Mutating a minibinder against TsaE

The target is the tRNA threonylcarbamoyladenosine biosynthesis protein TsaE from Paracoccaceae.

Target sequence: MPNINAESPELELAGVVELADDAATARIGAALGAALAPGDAALLLGSLGAGKTALARAAIAARLRMAGRPPEDIPSPTFTLIQVYEADAPIWHADLYRLDGEDEVLELGLDEAFADAIVFVEWPEKLGALAPTRRLELSLTAPAKGGRRLDWRGKGGGWGRVAAVLERAS

Starting binder sequence: LPGAEIIVERTPQKIVVTVEAEGQQVQAYWYYEPGVPIDPAEDRAAIERLAKPGLRTLKVLVRLARAA

In silico complex, binder last:
Amino acid sequence: MPNINAESPELELAGVVELADDAATARIGAALGAALAPGDAALLLGSLGAGKTALARAAIAARLRMAGRPPEDIPSPTFTLIQVYEADAPIWHADLYRLDGEDEVLELGLDEAFADAIVFVEWPEKLGALAPTRRLELSLTAPAKGGRRLDWRGKGGGWGRVAAVLERAS
Amino acid sequence: LPGAEIIVERTPQKIVVTVEAEGQQVQAYWYYEPGVPIDPAEDRAAIERLAKPGLRTLKVLVRLARAA
């Protein structure tokens, strides 16, 4: 059997998904939630109102459904900084908008979460040097024509399954 | 953080652990495994595990609120 993986692990996986409406955002979020694993960090970039929270909530809801839980409202962590959900795996949803810098990130315990949990981070610019070197970067923008554009990039190794899901949804 | 309270709410599907102080609160959720009987020792362990990041976060929130 030929070795089919010899050339691929060195390339950064990246792509674009056009999201026509909120339902498309929810579908992509659900696909991500099903594909992510403990130790994966998804860093959500974009301006206020770009759809970051909606994407993360859809992913968390899908992960809970996959673990056999009924769907529920998933609160936003904008004012509480962090929400933690434990089902088949620990899931952290963090919104760092209100933080000043890296000292507070460490105080929250996010560095420990990156090692052991599925972590969604809004406003990941606040992480600075604490950003995990292996991460999924998800940038949401709102083009003038309407809808949303998702630019994604897997930094470091191990993003093949996530990339396949995102490419299939393109 | 003096005066922090830990409040536990149970539903058939989950535990919600709320930590609160000075008008701030943080919540965390532990979802029971479907079809598995609830072990009281595991229940207590989950509360302790969820309260820890909640109290850390609450300390930051209170500090931010005091600075505002």
């Amino acid at each position: 059997m030929p070795n089919i993986n010899a050339e691929s692990p060195e390339l950064e996986l990246a792509g674009v998904v056009e999201l026509a409406d909120d339902a498309a955002t929810a579908r992509i979020g659900a696909a991500l939630g099903a594909a992510l694993a403990p130790g994966d960090a998804a860093l959500l970039l974009g301006s206020l109102g770009a759809g970051k929270t909606a994407l993360a909530r859809a992913a968390i809801a899908a992960r809970l459904r996959m673990a056999g839980r009924p769907p529920e409202d998933i609160p936003s962590p904008t004012f509480t900084l962090i929400q933690v959900y434990e089902a088949d795996a620990p899931i952290w949803h963090a919104d760092l908008y209100r933080l000043d810098g890296e000292d507070e990130v460490l105080e929250l315990g996010l560095d420990e979460a990156f090692a052991d949990a599925i972590v969604f981070v809004e406003w990941p610019e606040k992480l600075g040097a604490l950003a995990p070197t292996r991460r999924l970067e998800l940038s949401l923008t709102a083009p003038a024509k309407g809808g949303r554009r998702l630019d994604w990039r897997g930094k470091g190794g191990g993003w093949g399954r996530v990339a396949a899901v995102l490419e299939r949804a393109s | 953080l003096p005066g922090a309270e830990i409040i536990v709410e149970r539903t058939p599907q989950k535990i919600v652990v709320t930590v609160e102080a000075e008008g701030q609160q943080v919540q965390a959720y532990w979802y029971y495994e479907p079809g598995v009987p609830i072990d009281p020792a595991e229940d207590r362990a989950a509360i302790e595990r969820l309260a820890k990041p909640g109290l850390r976060t609450l300390k930051v929130l209170v500090r931010l609120a005091r600075a505002a």

All structures and binding outcomes described here are computational predictions, not measurements.

1. Predicted affinity for the target after A28S and L64R: reduced. On the binder's third strand, Ser28 rests against target Val84 as alanine does. In the binder's helix, Leu64 packs against target Arg98, and Arg64 adds a hydrogen bond to that residue's backbone and salt bridges to target Asp100 and Glu104. Binder Tyr31, however, loses its packing with target Tyr85, which may help offset the new charge pairs. The starting design remains the running best.

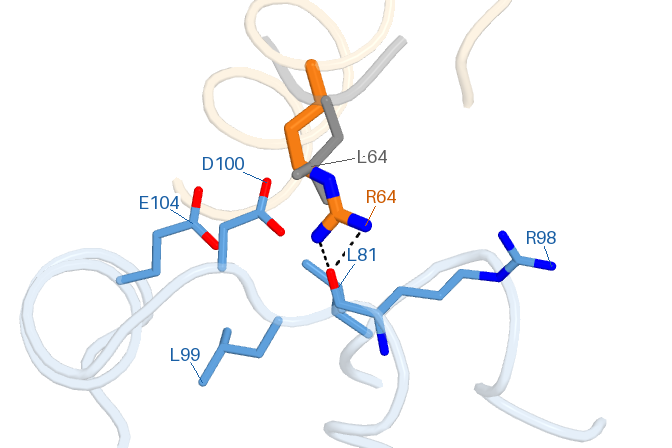
L64R near target Arg98, Asp100 and Glu104, with the old side chain gray, the new one orange and target residues blue. Dashes in these pictures mark polar contacts in a single prediction; the text goes by what most predictions agree on, which may be fewer bonds.

2. Combining Y29F and P53T likely favors complex formation. On the third strand, Phe29 keeps tyrosine's packing against target Pro75 and Tyr85 and its backbone hydrogen bonds with Val84 and Glu86, so the hydroxyl appears dispensable. In the helix, Pro53 touches target Val84 and Trp92, and Thr53 only Trp92. Replacing proline may relax the helix, which gains contacts with target Leu81 and Leu108, but neither mutation can be credited alone. Both are carried forward.

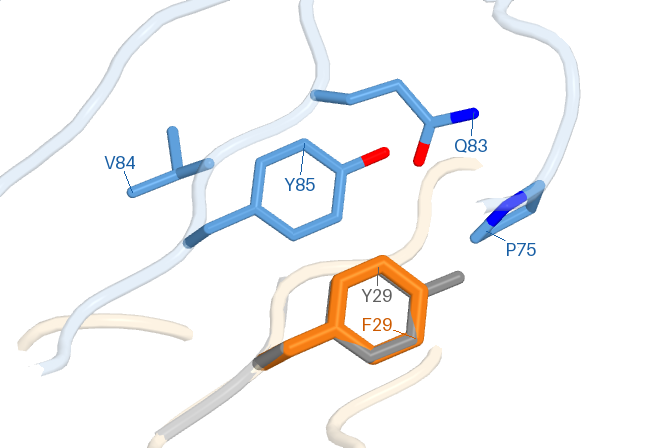
Y29F beside target Pro75, Val84 and Tyr85.

3. The Y31Q and P34E variant is likely to bind the target far less avidly than the running best. Binder Tyr31, on the third strand, packs against target Leu64, Arg69, Tyr85 and Ala87. Glutamine reaches Pro71 but gives up Tyr85, Ala87 and the backbone pairing with Glu86. In the following loop, Glu34 trades proline's packing on target Gly68 for a backbone hydrogen bond and touches Pro70. These gains may be poor substitutes for an aromatic ring and a rigid proline.

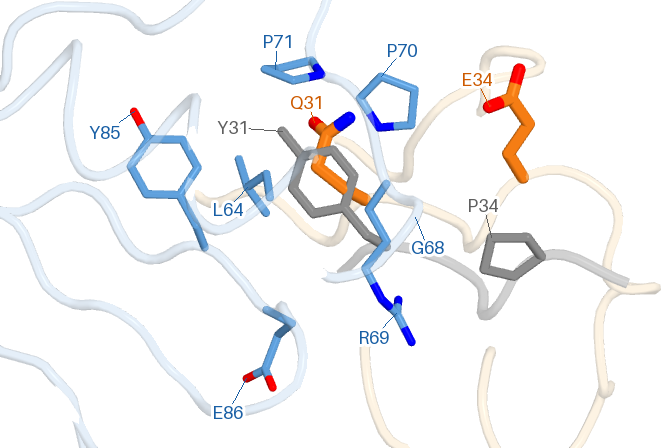
Y31Q and P34E with target Leu64, Gly68, Arg69, Tyr85 and Glu86.

4. If V26I is made, binding to the target is likely to be poorer. Valine on the binder's third strand only grazes target Thr80 and Ile82. The larger isoleucine packs against Thr80, but binder Leu61 loses its own contact there, suggesting that the added bulk displaces a useful neighbor.

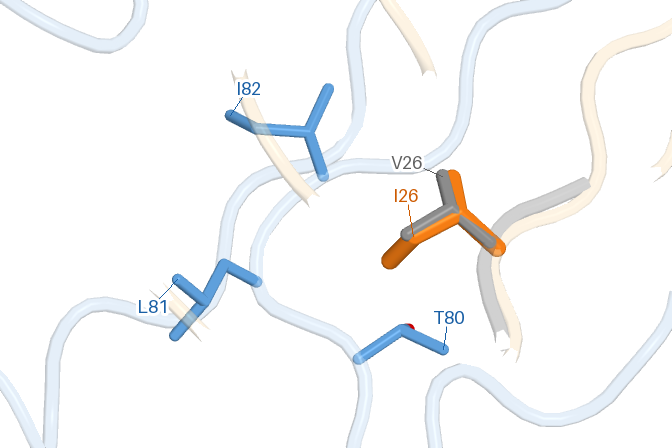
V26I near target Thr80, Leu81 and Ile82.

5. Predicted affinity after Q13E and L50V: greatly reduced. No reliable bound arrangement emerges, leaving only the old contacts to interpret. Binder Gln13, in a loop, brushes target Pro70, and helical Leu50 packs against target Glu86. A negative charge near target Glu72 could be unwelcome, as could the shorter, less helix-friendly valine.

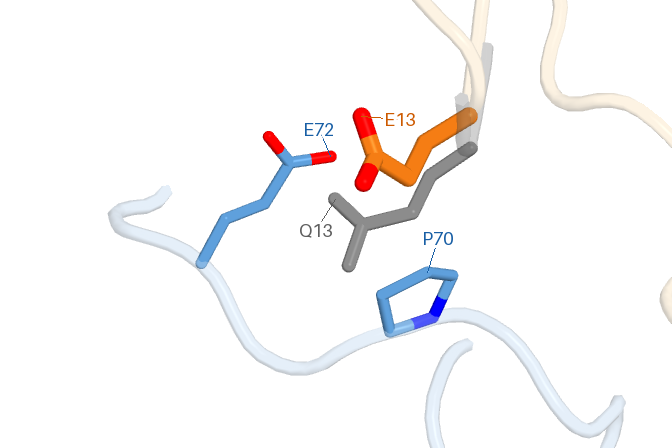
Q13E with target Pro70 and Glu72.

6. Pairing E33D with R63Y likely disfavors complex formation. Binder loop position 33 hardly meets target Arg69 with either acid. In the helix, Arg63 forms a salt bridge with target Glu107, whereas Tyr63 merely skims Glu104. Losing a positive charge beside these acidic residues is the more apparent cost, although the mutations are not tested separately.

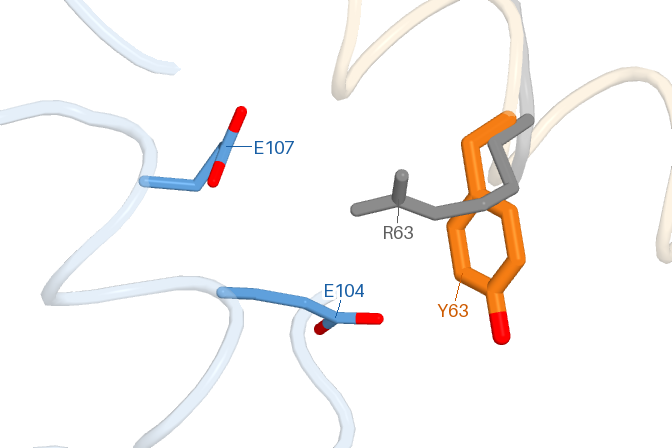
R63Y near target Glu104 and Glu107.

7. The Y31N and T53V variant is likely to bind far less avidly than the running best. Its placement on the target is uncertain. Asparagine is probably too small and polar to cover the patch around target Leu64 and Tyr85 that the strand's Tyr31 occupies. Valine also removes the hydroxyl of helical Thr53, beside target Trp92, so either mutation could contribute.

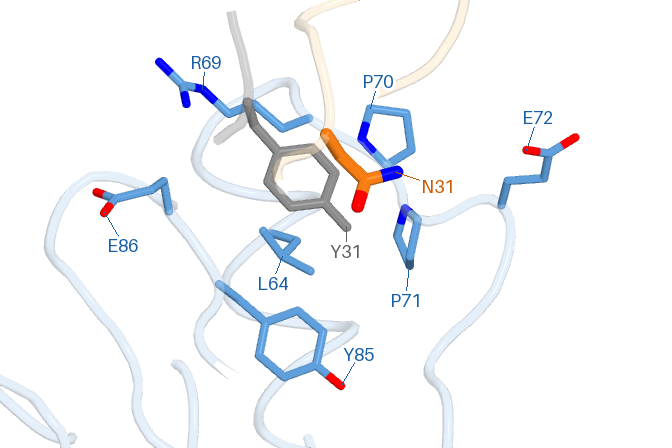
Y31N with target Leu64, Arg69, Tyr85 and Glu86.

8. If F29W and R49F are made, binding is likely to be much poorer. The modelled complex is too uncertain to assign new contacts. Tryptophan may be too bulky for the spot that the strand's Phe29 fills against target Pro75 and Tyr85. Phenylalanine, meanwhile, cannot reproduce the salt bridge from helical Arg49 to target Glu86.

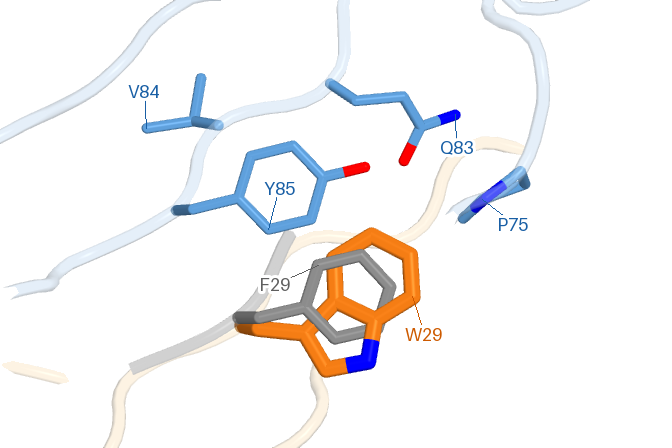
F29W beside target Pro75, Val84 and Tyr85.

9. Predicted affinity after L61M: essentially unchanged. At this binder helix position, methionine packs against target Thr80 and Leu81 just as leucine does. A flexible hydrophobic side chain of similar size seems to serve equally well, and the running best keeps Leu61.

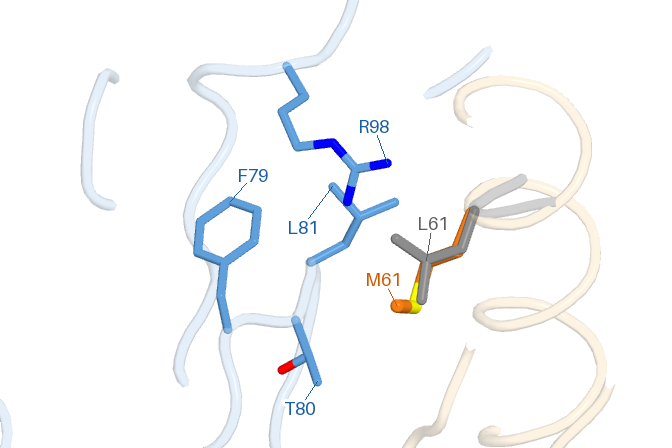
L61M against target Thr80 and Leu81.

10. P34F likely disfavors complex formation, and strongly so. Proline in the binder's loop sits against target Gly68, while phenylalanine makes only glancing contact with Gly68 and Arg69. The larger ring finds little to pack against, and the loop may also miss proline's restraint on its backbone.

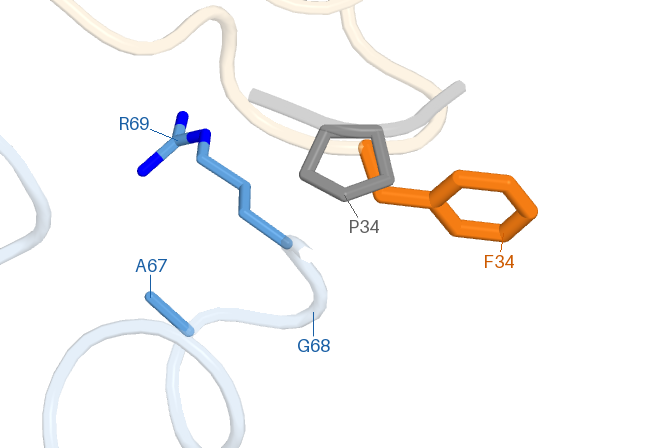
P34F near target Ala67, Gly68 and Arg69.

11. The A28R and L61I variant is likely to bind far less avidly than the running best. Ala28 on the third strand now scarcely reaches target Val84; arginine packs there and hydrogen-bonds to the backbone of target Ile82. Helical Ile61 retains leucine's contacts with target Thr80 and Leu81. However, binder Phe29 loses its backbone hydrogen bonds with target Val84 and Glu86, suggesting that disturbed strand pairing outweighs the new contacts.

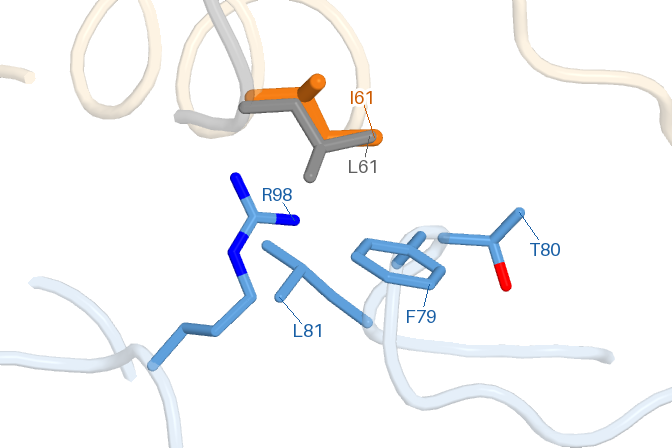
L61I with target Phe79, Thr80 and Leu81.

12. If R56Y is made, binding is likely to be much poorer. No dependable binding mode is found. Arg56 in the binder's helix lies along target Glu107 and Leu108 and forms a salt bridge with Glu112. Tyrosine has neither the charge nor the flexibility, and this single mutation suggests that the arginine is an anchor.

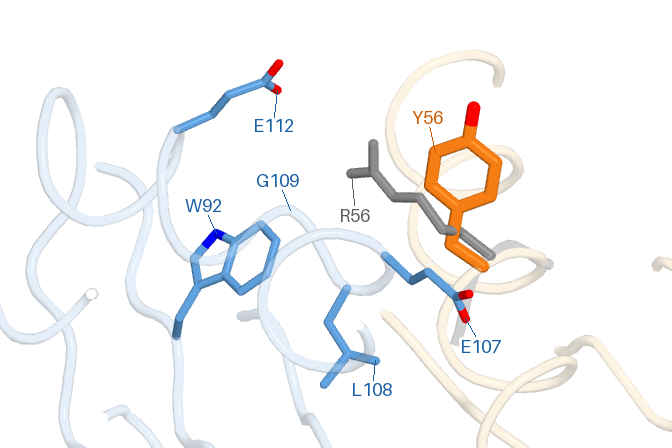
R56Y among target Glu107, Leu108 and Glu112.

13. Predicted affinity after Q27E and L50Y: greatly reduced. Position 27 on the binder's third strand stays at the margin of target Ile82 and Gln83 with either residue. In the helix, Tyr50 packs against target Val84 instead of leucine's partner, Glu86. Binder Phe29 and Tyr31 both lose their backbone pairing with Glu86, perhaps because the bulky ring pushes the strands apart.

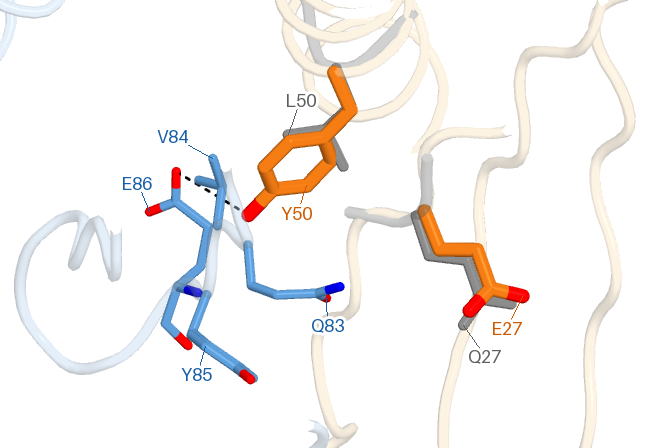
L50Y and Q27E near target Gln83, Val84 and Glu86.

14. Together, Y32E and E33N likely disfavor complex formation by a wide margin. In the binder's loop, Glu32 keeps tyrosine's backbone hydrogen bond to target Arg69, and Asn33 remains as peripheral as glutamate. These local contacts do not explain the drop. Farther off, binder Tyr31 loses packing with target Ala87, and binder Arg49 and Leu50 with target Glu86, hinting at a wider shift.

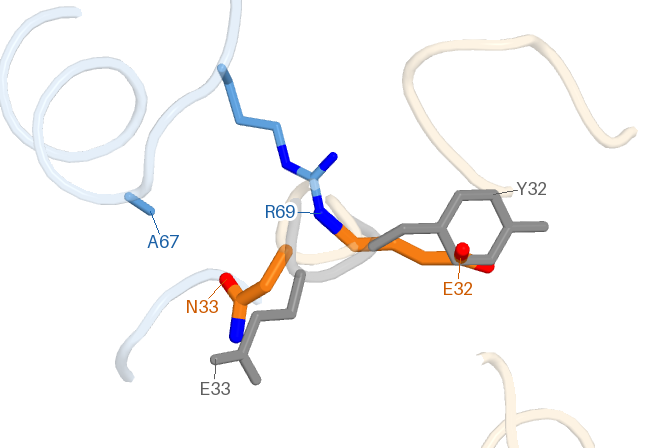
Y32E and E33N beside target Ala67 and Arg69.

15. The P34S and T53V variant is likely to bind far less avidly than the running best. Serine in the binder's loop loosens proline's contact with target Gly68. Helical Val53 keeps threonine's contact with target Trp92 and adds Val84, while binder Arg49 loses packing against target Glu86. Given the P34F result, losing proline is a plausible cause, but T53V also appears in variant 7 and cannot be cleared.

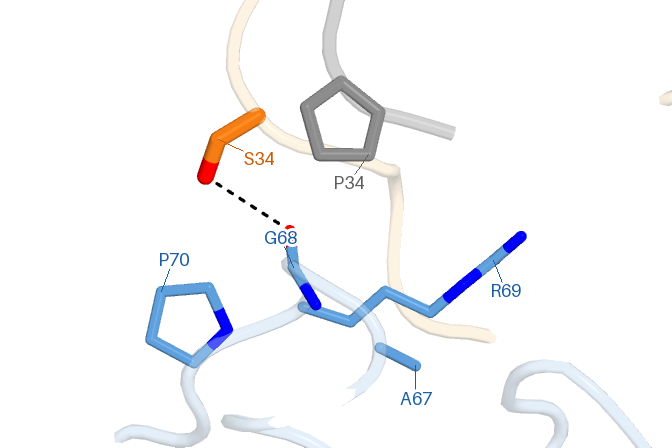
P34S near target Gly68, Arg69 and Pro70.

16. If W30F is made, binding to the target is likely to be better. Both rings pack against target Glu86 from the binder's third strand, so the contacts do not explain the gain. The smaller phenylalanine may simply fit more easily. W30F joins the running best.

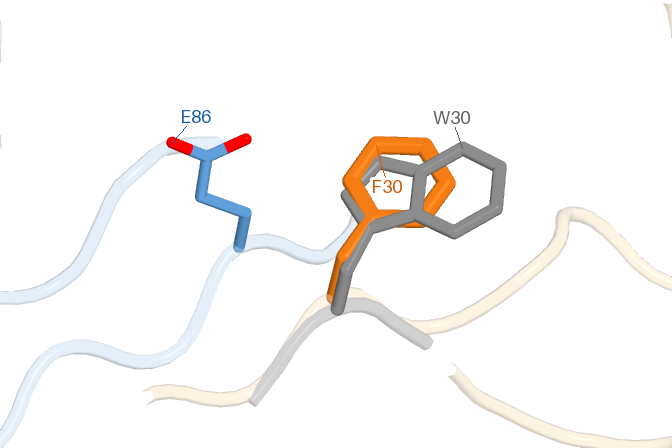
W30F beside target Glu86.

17. Predicted affinity after R49K: reduced. Lysine in the binder's helix preserves the salt bridge with target Glu86 but not arginine's packing against it, and binder Leu50 loses its contact there too. Charge alone seems insufficient, perhaps because arginine's broad, flat tip covers more surface. Arg49 stays.

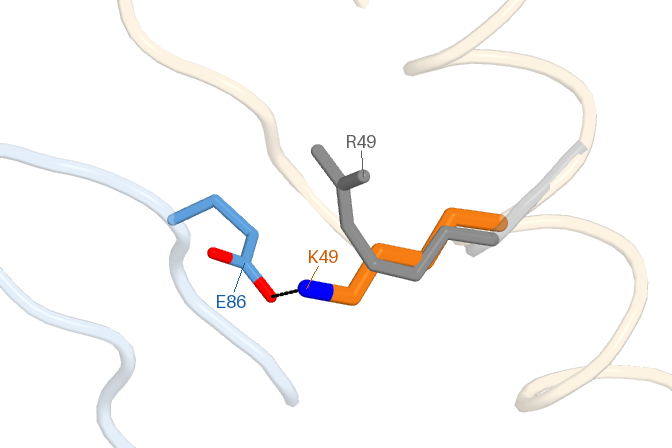
R49K beside target Glu86.

The best design overall is variant 16, which carries Y29F, W30F and P53T and is predicted to bind far better than the starting design, with a confidently modelled interface.

Final binder sequence: LPGAEIIVERTPQKIVVTVEAEGQQVQAFFYYEPGVPIDPAEDRAAIERLAKTGLRTLKVLVRLARAA

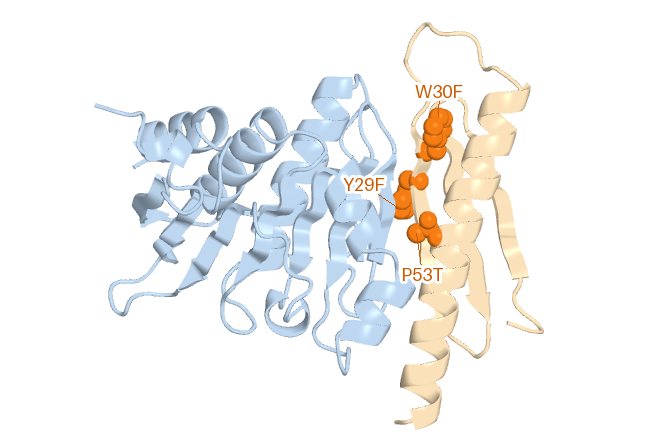
The final complex, with the target pale blue, the binder pale orange and side chains that differ from the start as orange spheres.

For this target, the predictions favor a binder strand whose backbone pairs with target Val84 and Glu86, supported by aromatic side chains: Phe29 against target Pro75 and Tyr85, Phe30 against Glu86, and Tyr31 against Leu64, Arg69 and Tyr85. Proline is preferred at binder position 34, beside target Gly68.

Along the binder's helix, the predictions favor arginines at 49, 56 and 63, facing target Glu86, Glu112 and Glu107 respectively, with the clearest evidence for 49 and 56. Leu50 rests on target Glu86 and Thr53 on target Trp92. Binder Thr57, Val60, Leu61 and Leu64 cover the patch around target Leu81 and Leu108, and methionine is tolerated at 61.

The changes to avoid are extra bulk at binder position 26, loss of Pro34 and replacement of these arginines, even by lysine at 49. Paired mutations also caution against polar replacements for Tyr31 and larger side chains at 28, 29 or 50. New polar contacts are not expected to improve binding when they cost strand pairing or established packing.